# A nanobody against a Mesorhizobium gene transfer agent family protein

A glutamate stands out on one helix of this target, a charged side chain among leucines and alanines. The target is a gene transfer agent family protein from an unclassified Mesorhizobium, possibly just one domain of it, and the binder is a nanobody. All structures and binding changes here are computed by a model, and none is measured.

Target sequence: MSASDKFTVAAHFGDGDKDFCLKSKTGDSLDLLRELERKFDAGIFVLFRQIYSGTYRLDVIREVIRTGLIGGGATTQEAAALIKTYFDHEPLTEHAALALEVLGAILFGKGEAVPAEFAA

Starting nanobody: QVQLQESGGGLVQAGDSLRLSCTTSGSPISNLAMGWFRQAPGEEREFGASITLSGRTNYADSVKGRFTISRDNAKNTVYLQMNSLKAEDTAVYYCAAAVTFGDLREEAVDYWGQGTQVTVSS

A model of the two together, with the target as the first chain:
Amino acid sequence: MSASDKFTVAAHFGDGDKDFCLKSKTGDSLDLLRELERKFDAGIFVLFRQIYSGTYRLDVIREVIRTGLIGGGATTQEAAALIKTYFDHEPLTEHAALALEVLGAILFGKGEAVPAEFAA
Amino acid sequence: QVQLQESGGGLVQAGDSLRLSCTTSGSPISNLAMGWFRQAPGEEREFGASITLSGRTNYADSVKGRFTISRDNAKNTVYLQMNSLKAEDTAVYYCAAAVTFGDLREEAVDYWGQGTQVTVSS
């Protein structure tokens, strides 16, 4: 079952084009988001603002990408392997841009205008 | 406040190439979806090309294969390389930027440049 286009980001990562979505395919659709909140002890909007403002921790952007791959259809093993193999191949700021897009899609929907005050 | 400044427009002959640049101030483009729109005399402004934060590009059918959008986040600059130009490409070209996550749509644009004239003579 494909994820909704509204919340799924298609982007290049590692060896090809991948889908990223922070909705879970199984169980409660919000489980992936709750895992992110639990892991970092922070709300999803806080994580988004950290990435937007450049105050993110490395692990946040890595985990958003890994979790997005899983919601986009990768198995946990596939997502882990992609991260292990390719995350070190690009500057962190390129990963931050992808992570921001992935979080932005789930928060606002793709293509929607976002008032600047939400990003501050 | 974000401001966009286009450059590189001018008069060229059909078949020529031209590269437009758009430099931002007030915010890094790494947080912005970027794009180019164009408006011919007497026409509505139309989408030309866009590039997402992660670098994925989208093009209007009329320019696909001839135009290439790219971004250089370190220079706060987005480019539009225009090859095989035609008379119908004559227009004012506008740089556009938005805080949006996905393909840039005109109604989501937060910031517009002043435009740069491109004229293609036959």

Numbering is sequential along each chain, with no antibody scheme. Substitutions are always in the binder, and each mutant is compared with the parent sequence, the best design up to that point.

## T52R

Binder T52, in CDR2, only grazes target E101. What does arginine do here?

Prediction: The modelled interaction gets stronger, and T52R joins the parent sequence. R52 forms a salt bridge with target E101 and a hydrogen bond to the target's A10 backbone, probably because it has both the charge and the reach. Binder L53 also gains a backbone hydrogen bond to E101, and binder R56 a salt bridge with target D17.

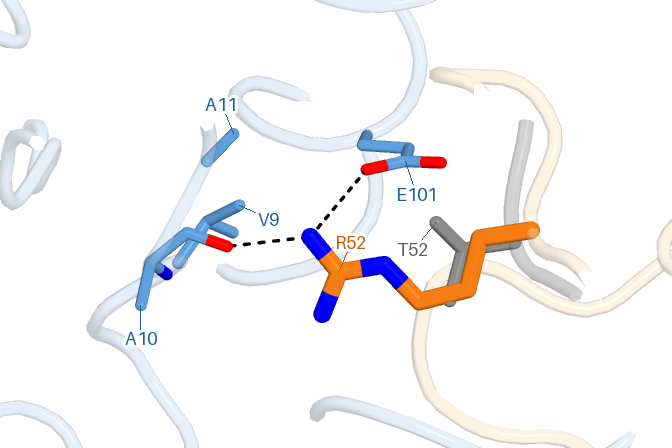
T52R beside target A10 and E101, with the old side chain gray, the new one orange and target residues blue. In every panel, a dashed line is a polar contact in that particular model; some don't hold up in repeat predictions, and the text doesn't count them.

## G102S

Binder G102, in CDR3, lightly touches target K110 and G111. How does serine compare?

Prediction: Predicted affinity falls sharply, and no reliable bound arrangement emerges. The loop may need glycine's small size or backbone freedom.

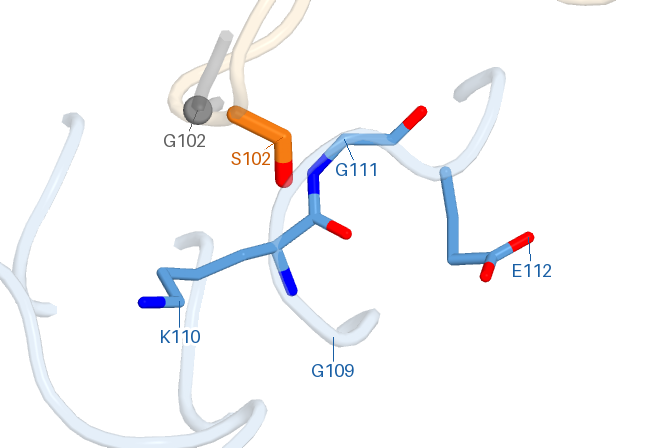
G102S laid onto the parent's pose, near target K110 and G111.

## T100V

Binder T100 hydrogen-bonds to the backbone of target G111 and E112. What follows when a methyl replaces its hydroxyl?

Prediction: This substitution is predicted to diminish binding greatly. Valine only brushes the target loop, and binder V99 loses its backbone hydrogen bond with target V114. Since the two side chains are shaped alike, the hydroxyl is probably what anchors this stretch.

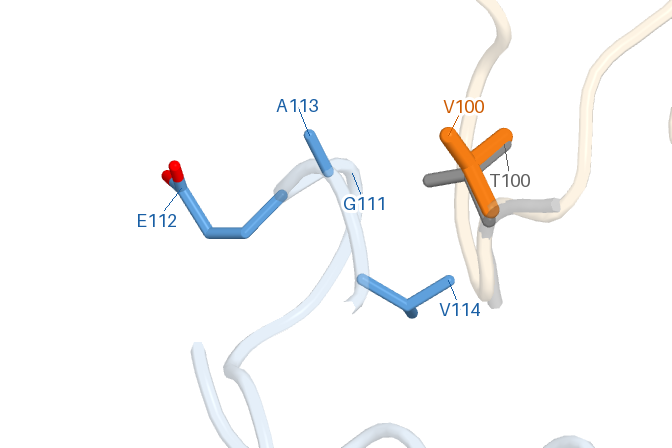
T100V beside target G111, E112, A113 and V114.

## N31L/R52T

Binder N31, in CDR1, rests on target Y52 and hydrogen-bonds to its backbone, while binder R52 holds target E101 and A10. How do leucine and threonine fare?

Prediction: Predicted affinity decreases. L31 still lies against target Y52, without the hydrogen bond, and the polar contacts that arrived with arginine disappear. Either substitution could contribute.

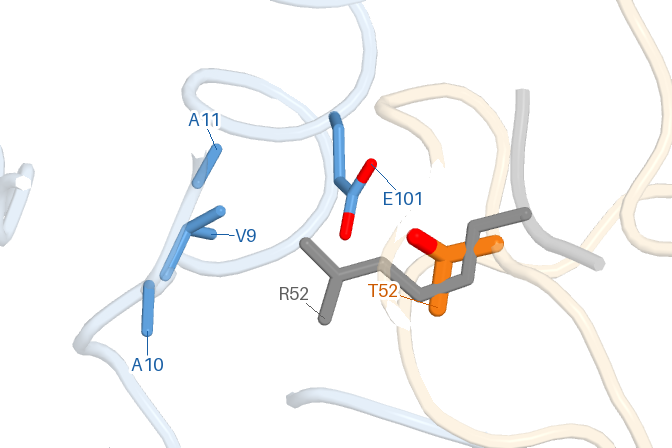
The R52T substitution near target A10 and E101.

## N31L/F101N

Binder N31 contacts target Y52, and binder F101 nestles among target F48, Y52, L100, E101, G104, F108 and V114. What happens with leucine at 31 and asparagine at 101?

Prediction: The modelled interaction gets much weaker, with no dependable binding geometry. A small polar amide probably suits this largely hydrophobic pocket poorly, though the pair does not isolate that effect.

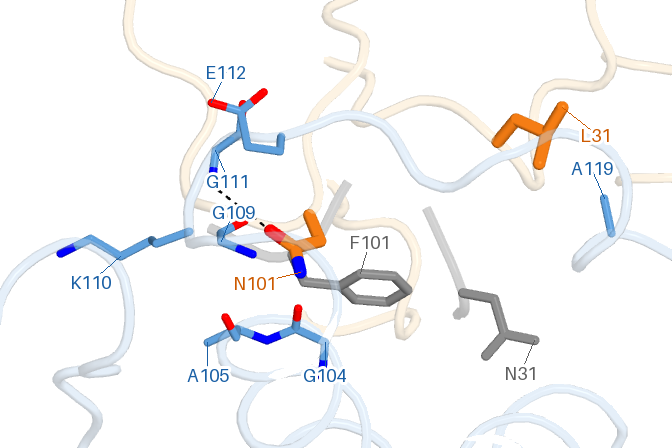
N31L/F101N, with target G104, A105 and G109 through E112.

## A108T

Binder A108 sits against target A113. What is the effect of threonine?

Prediction: The change is predicted to weaken binding. T108 barely reaches target G111 and A113, binder R105 loses its salt bridge with target E112, and binder R52 ends up near the like-charged target K110. New contacts with target E94 appear too, suggesting that the branched side chain shifts the nanobody.

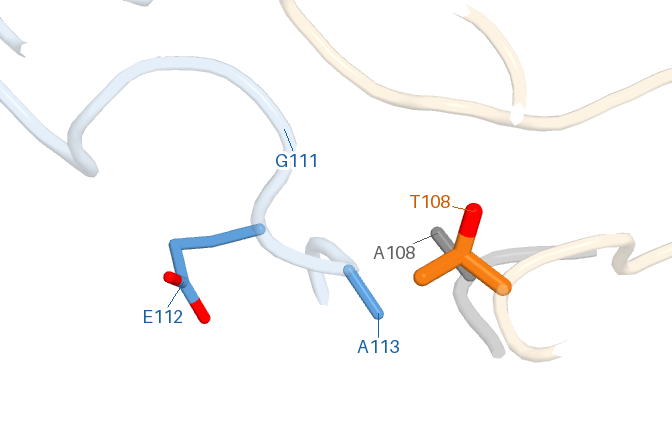
A108T beside target G111, E112 and A113.

## V99F

Binder V99 lies against target V114, and their backbones share a hydrogen bond. What does an aromatic ring do here?

Prediction: Predicted affinity drops steeply. F99 touches target Y52, V114 and A119, but the backbone bond is gone, as is the packing of binder A108 on target A113. The ring may displace CDR3 from the target loop.

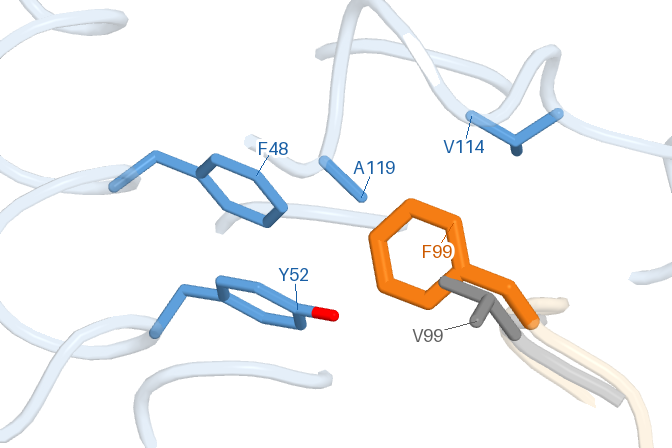
V99F among target F48, Y52, V114 and A119.

## N31V/A108Y

Binder N31 bonds to the backbone of target Y52, and binder A108 meets target A113. How do valine and tyrosine compare?

Prediction: Together they are predicted to weaken binding severely, and the complex cannot be placed with confidence. Valine lacks the amide and tyrosine may crowd the loop, but their effects cannot be separated.

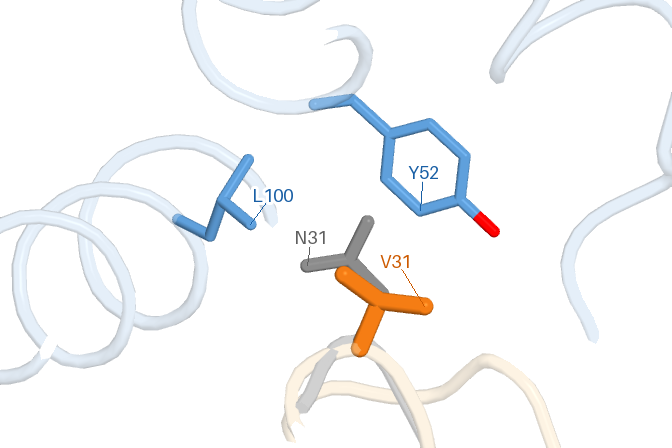
N31V laid onto the parent's pose, near target Y52 and L100.

## G102A

Binder G102 skims target K110 and G111. What difference does one methyl group make?

Prediction: The modelled interaction becomes far weaker, with no credible pose. Alanine and serine give the same result, which suggests a need for glycine itself despite its sparse contacts.

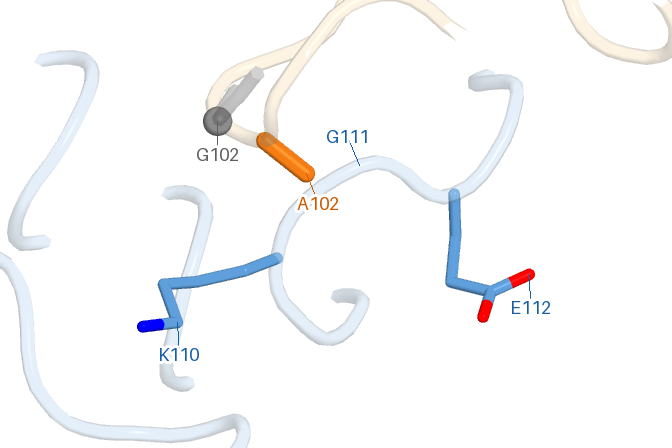
G102A laid onto the parent's pose, near target K110, G111 and E112.

## S54N

Binder S54 hydrogen-bonds to target E101 through both backbone and side chain. How does another polar residue, asparagine, perform?

Prediction: Predicted affinity decreases greatly, and the docking becomes uncertain. Serine's short hydroxyl may meet the carboxylate in a way the longer amide cannot.

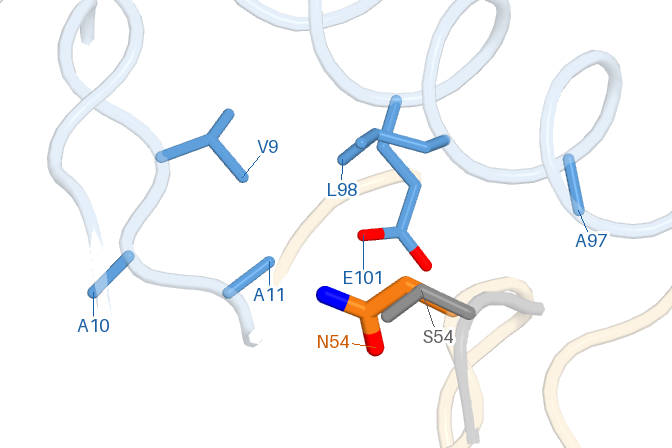
S54N laid onto the parent's pose, near target A10, L98 and E101.

## F101M

Binder F101 occupies the pocket lined by target F48, L100, G104, F108 and V114. What happens with methionine?

Prediction: This mutant is predicted to diminish binding drastically, and it yields no trustworthy complex. Hydrophobicity alone seems insufficient, so the pocket probably favors a broad, rigid ring.

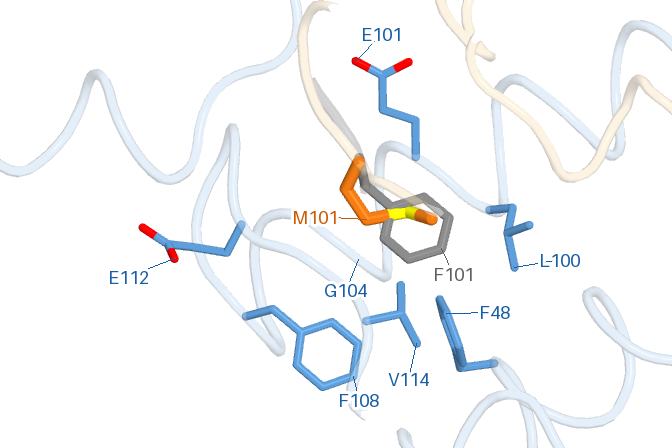
F101M among target F48, L100, G104, F108 and V114.

## R56N

Binder R56 leans on target A10 and forms a salt bridge with target D17. What if it is shorter and neutral?

Prediction: Predicted affinity is about unchanged, and the parent sequence keeps arginine. N56 rests on target A11 instead. The salt bridge apparently adds little, or the new packing offsets its loss.

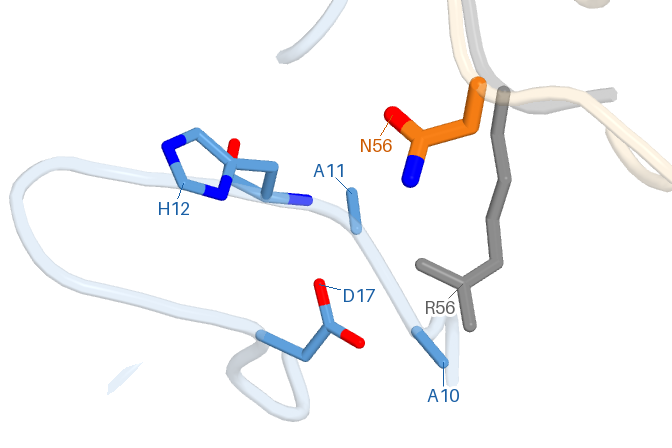
R56N beside target A10, A11 and D17.

## N31F/V99L

Binder N31 and V99 make hydrogen bonds to the backbones of target Y52 and V114, respectively. How do larger, hydrophobic side chains fare?

Prediction: The modelled interaction gets weaker. F31 touches target Y52 and L100 but loses the hydrogen bond, while L99 keeps its own and reaches target Y52 and A119. The extra packing may not repay the missing amide, or leucine may fit less well.

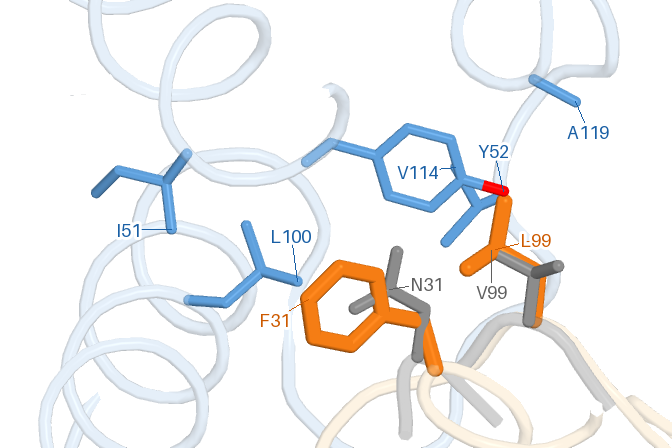
N31F/V99L near target Y52, L100, V114 and A119.

## V99I/D103N

Binder V99 pairs with target V114, and binder D103 just brushes target G111. What do two conservative substitutions do?

Prediction: Predicted affinity falls a long way, and no convincing pose is found. Added bulk or lost charge might disturb CDR3, but the contacts do not settle the cause.

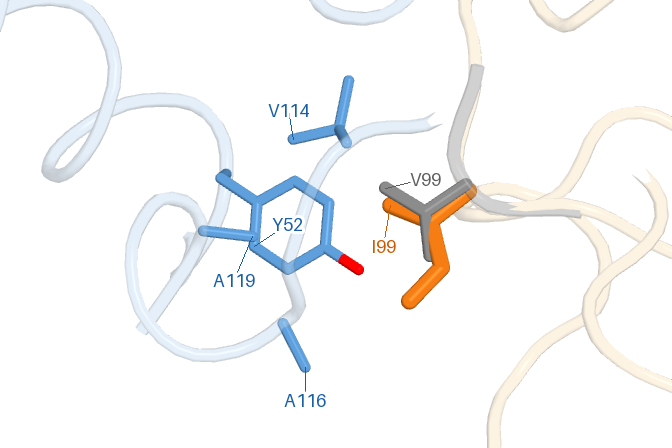
V99I laid onto the parent's pose, near target Y52, V114 and A119.

## L53F

Binder L53 lies against target L100 and E101, and its backbone bonds to E101. What comes of phenylalanine?

Prediction: The substitution is predicted to weaken binding heavily, leaving the bound arrangement unresolved. A rigid ring may be too wide for this spot on the helix.

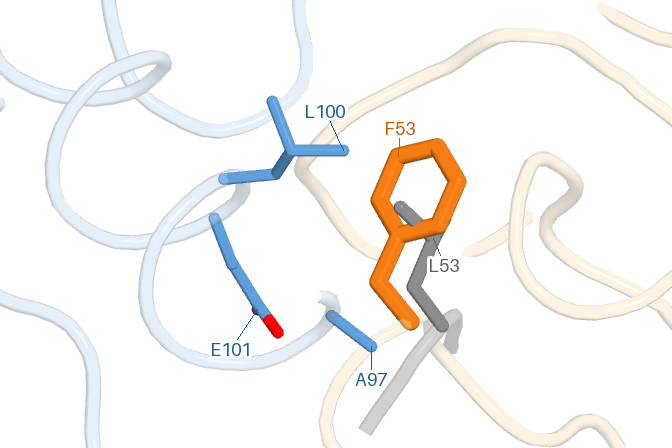
L53F beside target A97, L100 and E101.

## D110Q

Binder D110, late in CDR3, has no steady contact with the target. What does glutamine change?

Prediction: Predicted affinity rises, and D110Q is carried forward. Q110 packs against target A113 and hydrogen-bonds to the target's V114 backbone, probably helped by its extra length and an amide that can donate. The gain comes even though binder T100 loses its bond to target G111, and binder R105 its salt bridge with target E112.

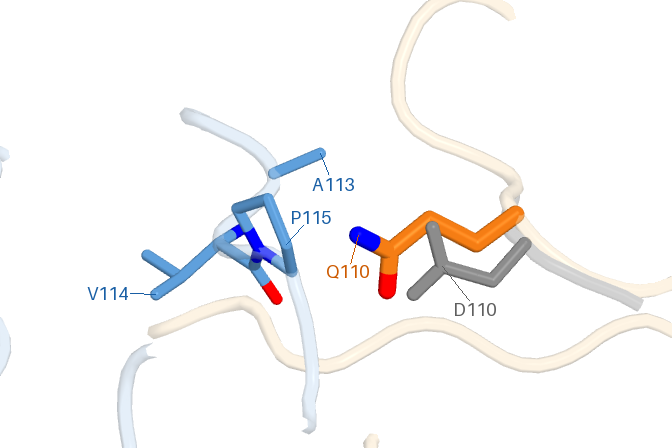
D110Q beside target A113, V114 and P115.

## S30T/L53M

Binder S30 barely meets target A97, while binder L53 contacts target L100 and E101. How do threonine and methionine compare?

Prediction: The pair is predicted to boost binding, and both enter the parent sequence. T30 now packs against target A97 and M53 preserves leucine's contacts, although binder F101 loses a backbone bond with target G111. An added methyl and a flexible chain may fit the helix more closely, but neither can be credited alone.

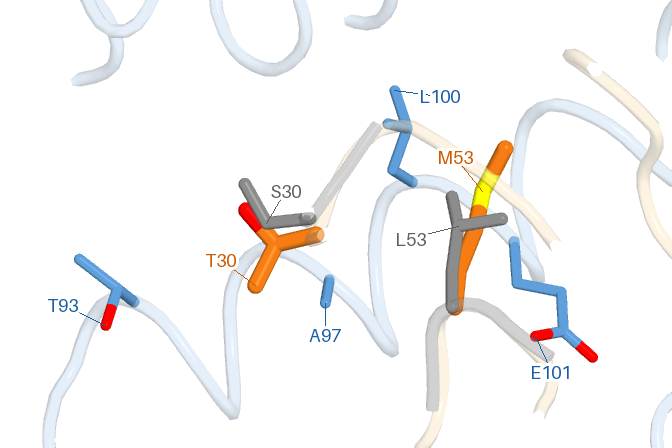
S30T/L53M near target T93, A97, L100 and E101.

## V99P/A108E

Binder V99 touches target Y52 and V114, and binder A108 now only grazes target G111 and A113. What do proline and glutamate bring?

Prediction: The modelled interaction gets far weaker. P99 keeps the backbone bond with target V114 but leaves Y52, and E108 makes little contact. Binder R52 loses its bond to target A10, and binder M53 its bond to target E101. Proline's rigidity, or a new acid near the target's acidic E112, may shift the nanobody.

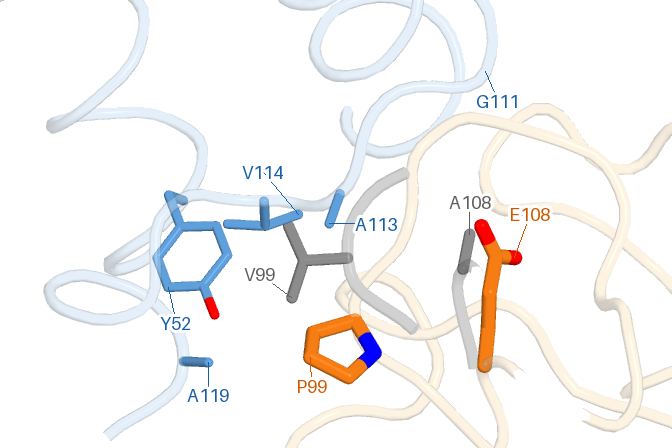
V99P/A108E near target Y52, G111, A113 and V114.

## The final design

The best design overall carries S30T/T52R/L53M/D110Q. Its predicted affinity is far higher than the starting nanobody's, and its interface is modelled with confidence.

Final nanobody: QVQLQESGGGLVQAGDSLRLSCTTSGSPITNLAMGWFRQAPGEEREFGASIRMSGRTNYADSVKGRFTISRDNAKNTVYLQMNSLKAEDTAVYYCAAAVTFGDLREEAVQYWGQGTQVTVSS

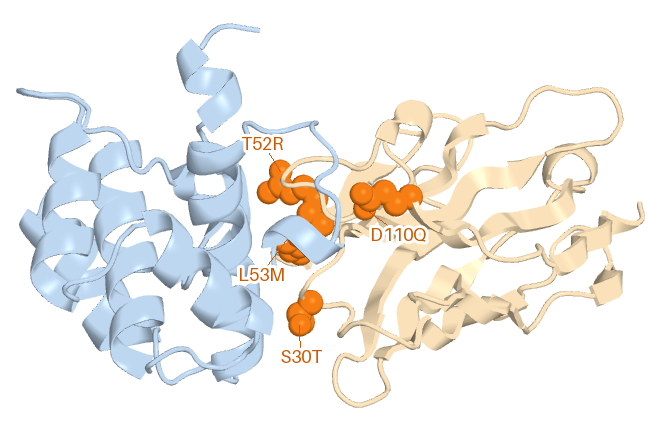
The final complex, with the target pale blue, the binder pale orange and side chains that differ from the start as orange spheres.

## What does this target want from a binder?

The predictions favor surrounding target E101 with hydrogen-bond donors and positive charge: arginine at binder 52, serine at 54 and the backbone of 53. The neighboring hydrophobic pocket prefers phenylalanine at binder 101. Along the helix, they favor threonine at binder 30 together with methionine at 53.

The target loop from G111 to V114 mainly offers backbone. The favored binder partners are the hydroxyl of T100, the backbone of a compact V99 and the amide of Q110. Binder N31 similarly bonds to the backbone of target Y52, although it is only ever replaced alongside another residue. The salt bridges to target D17 and E112 appear less important.

The predictions argue against any side chain at binder 102, a ring at 53 or 99, asparagine at 54, and anything larger than alanine at 108. Added hydrophobic contact does not help in these mutants when it comes at the cost of a hydrogen bond to the backbone of target Y52 or V114.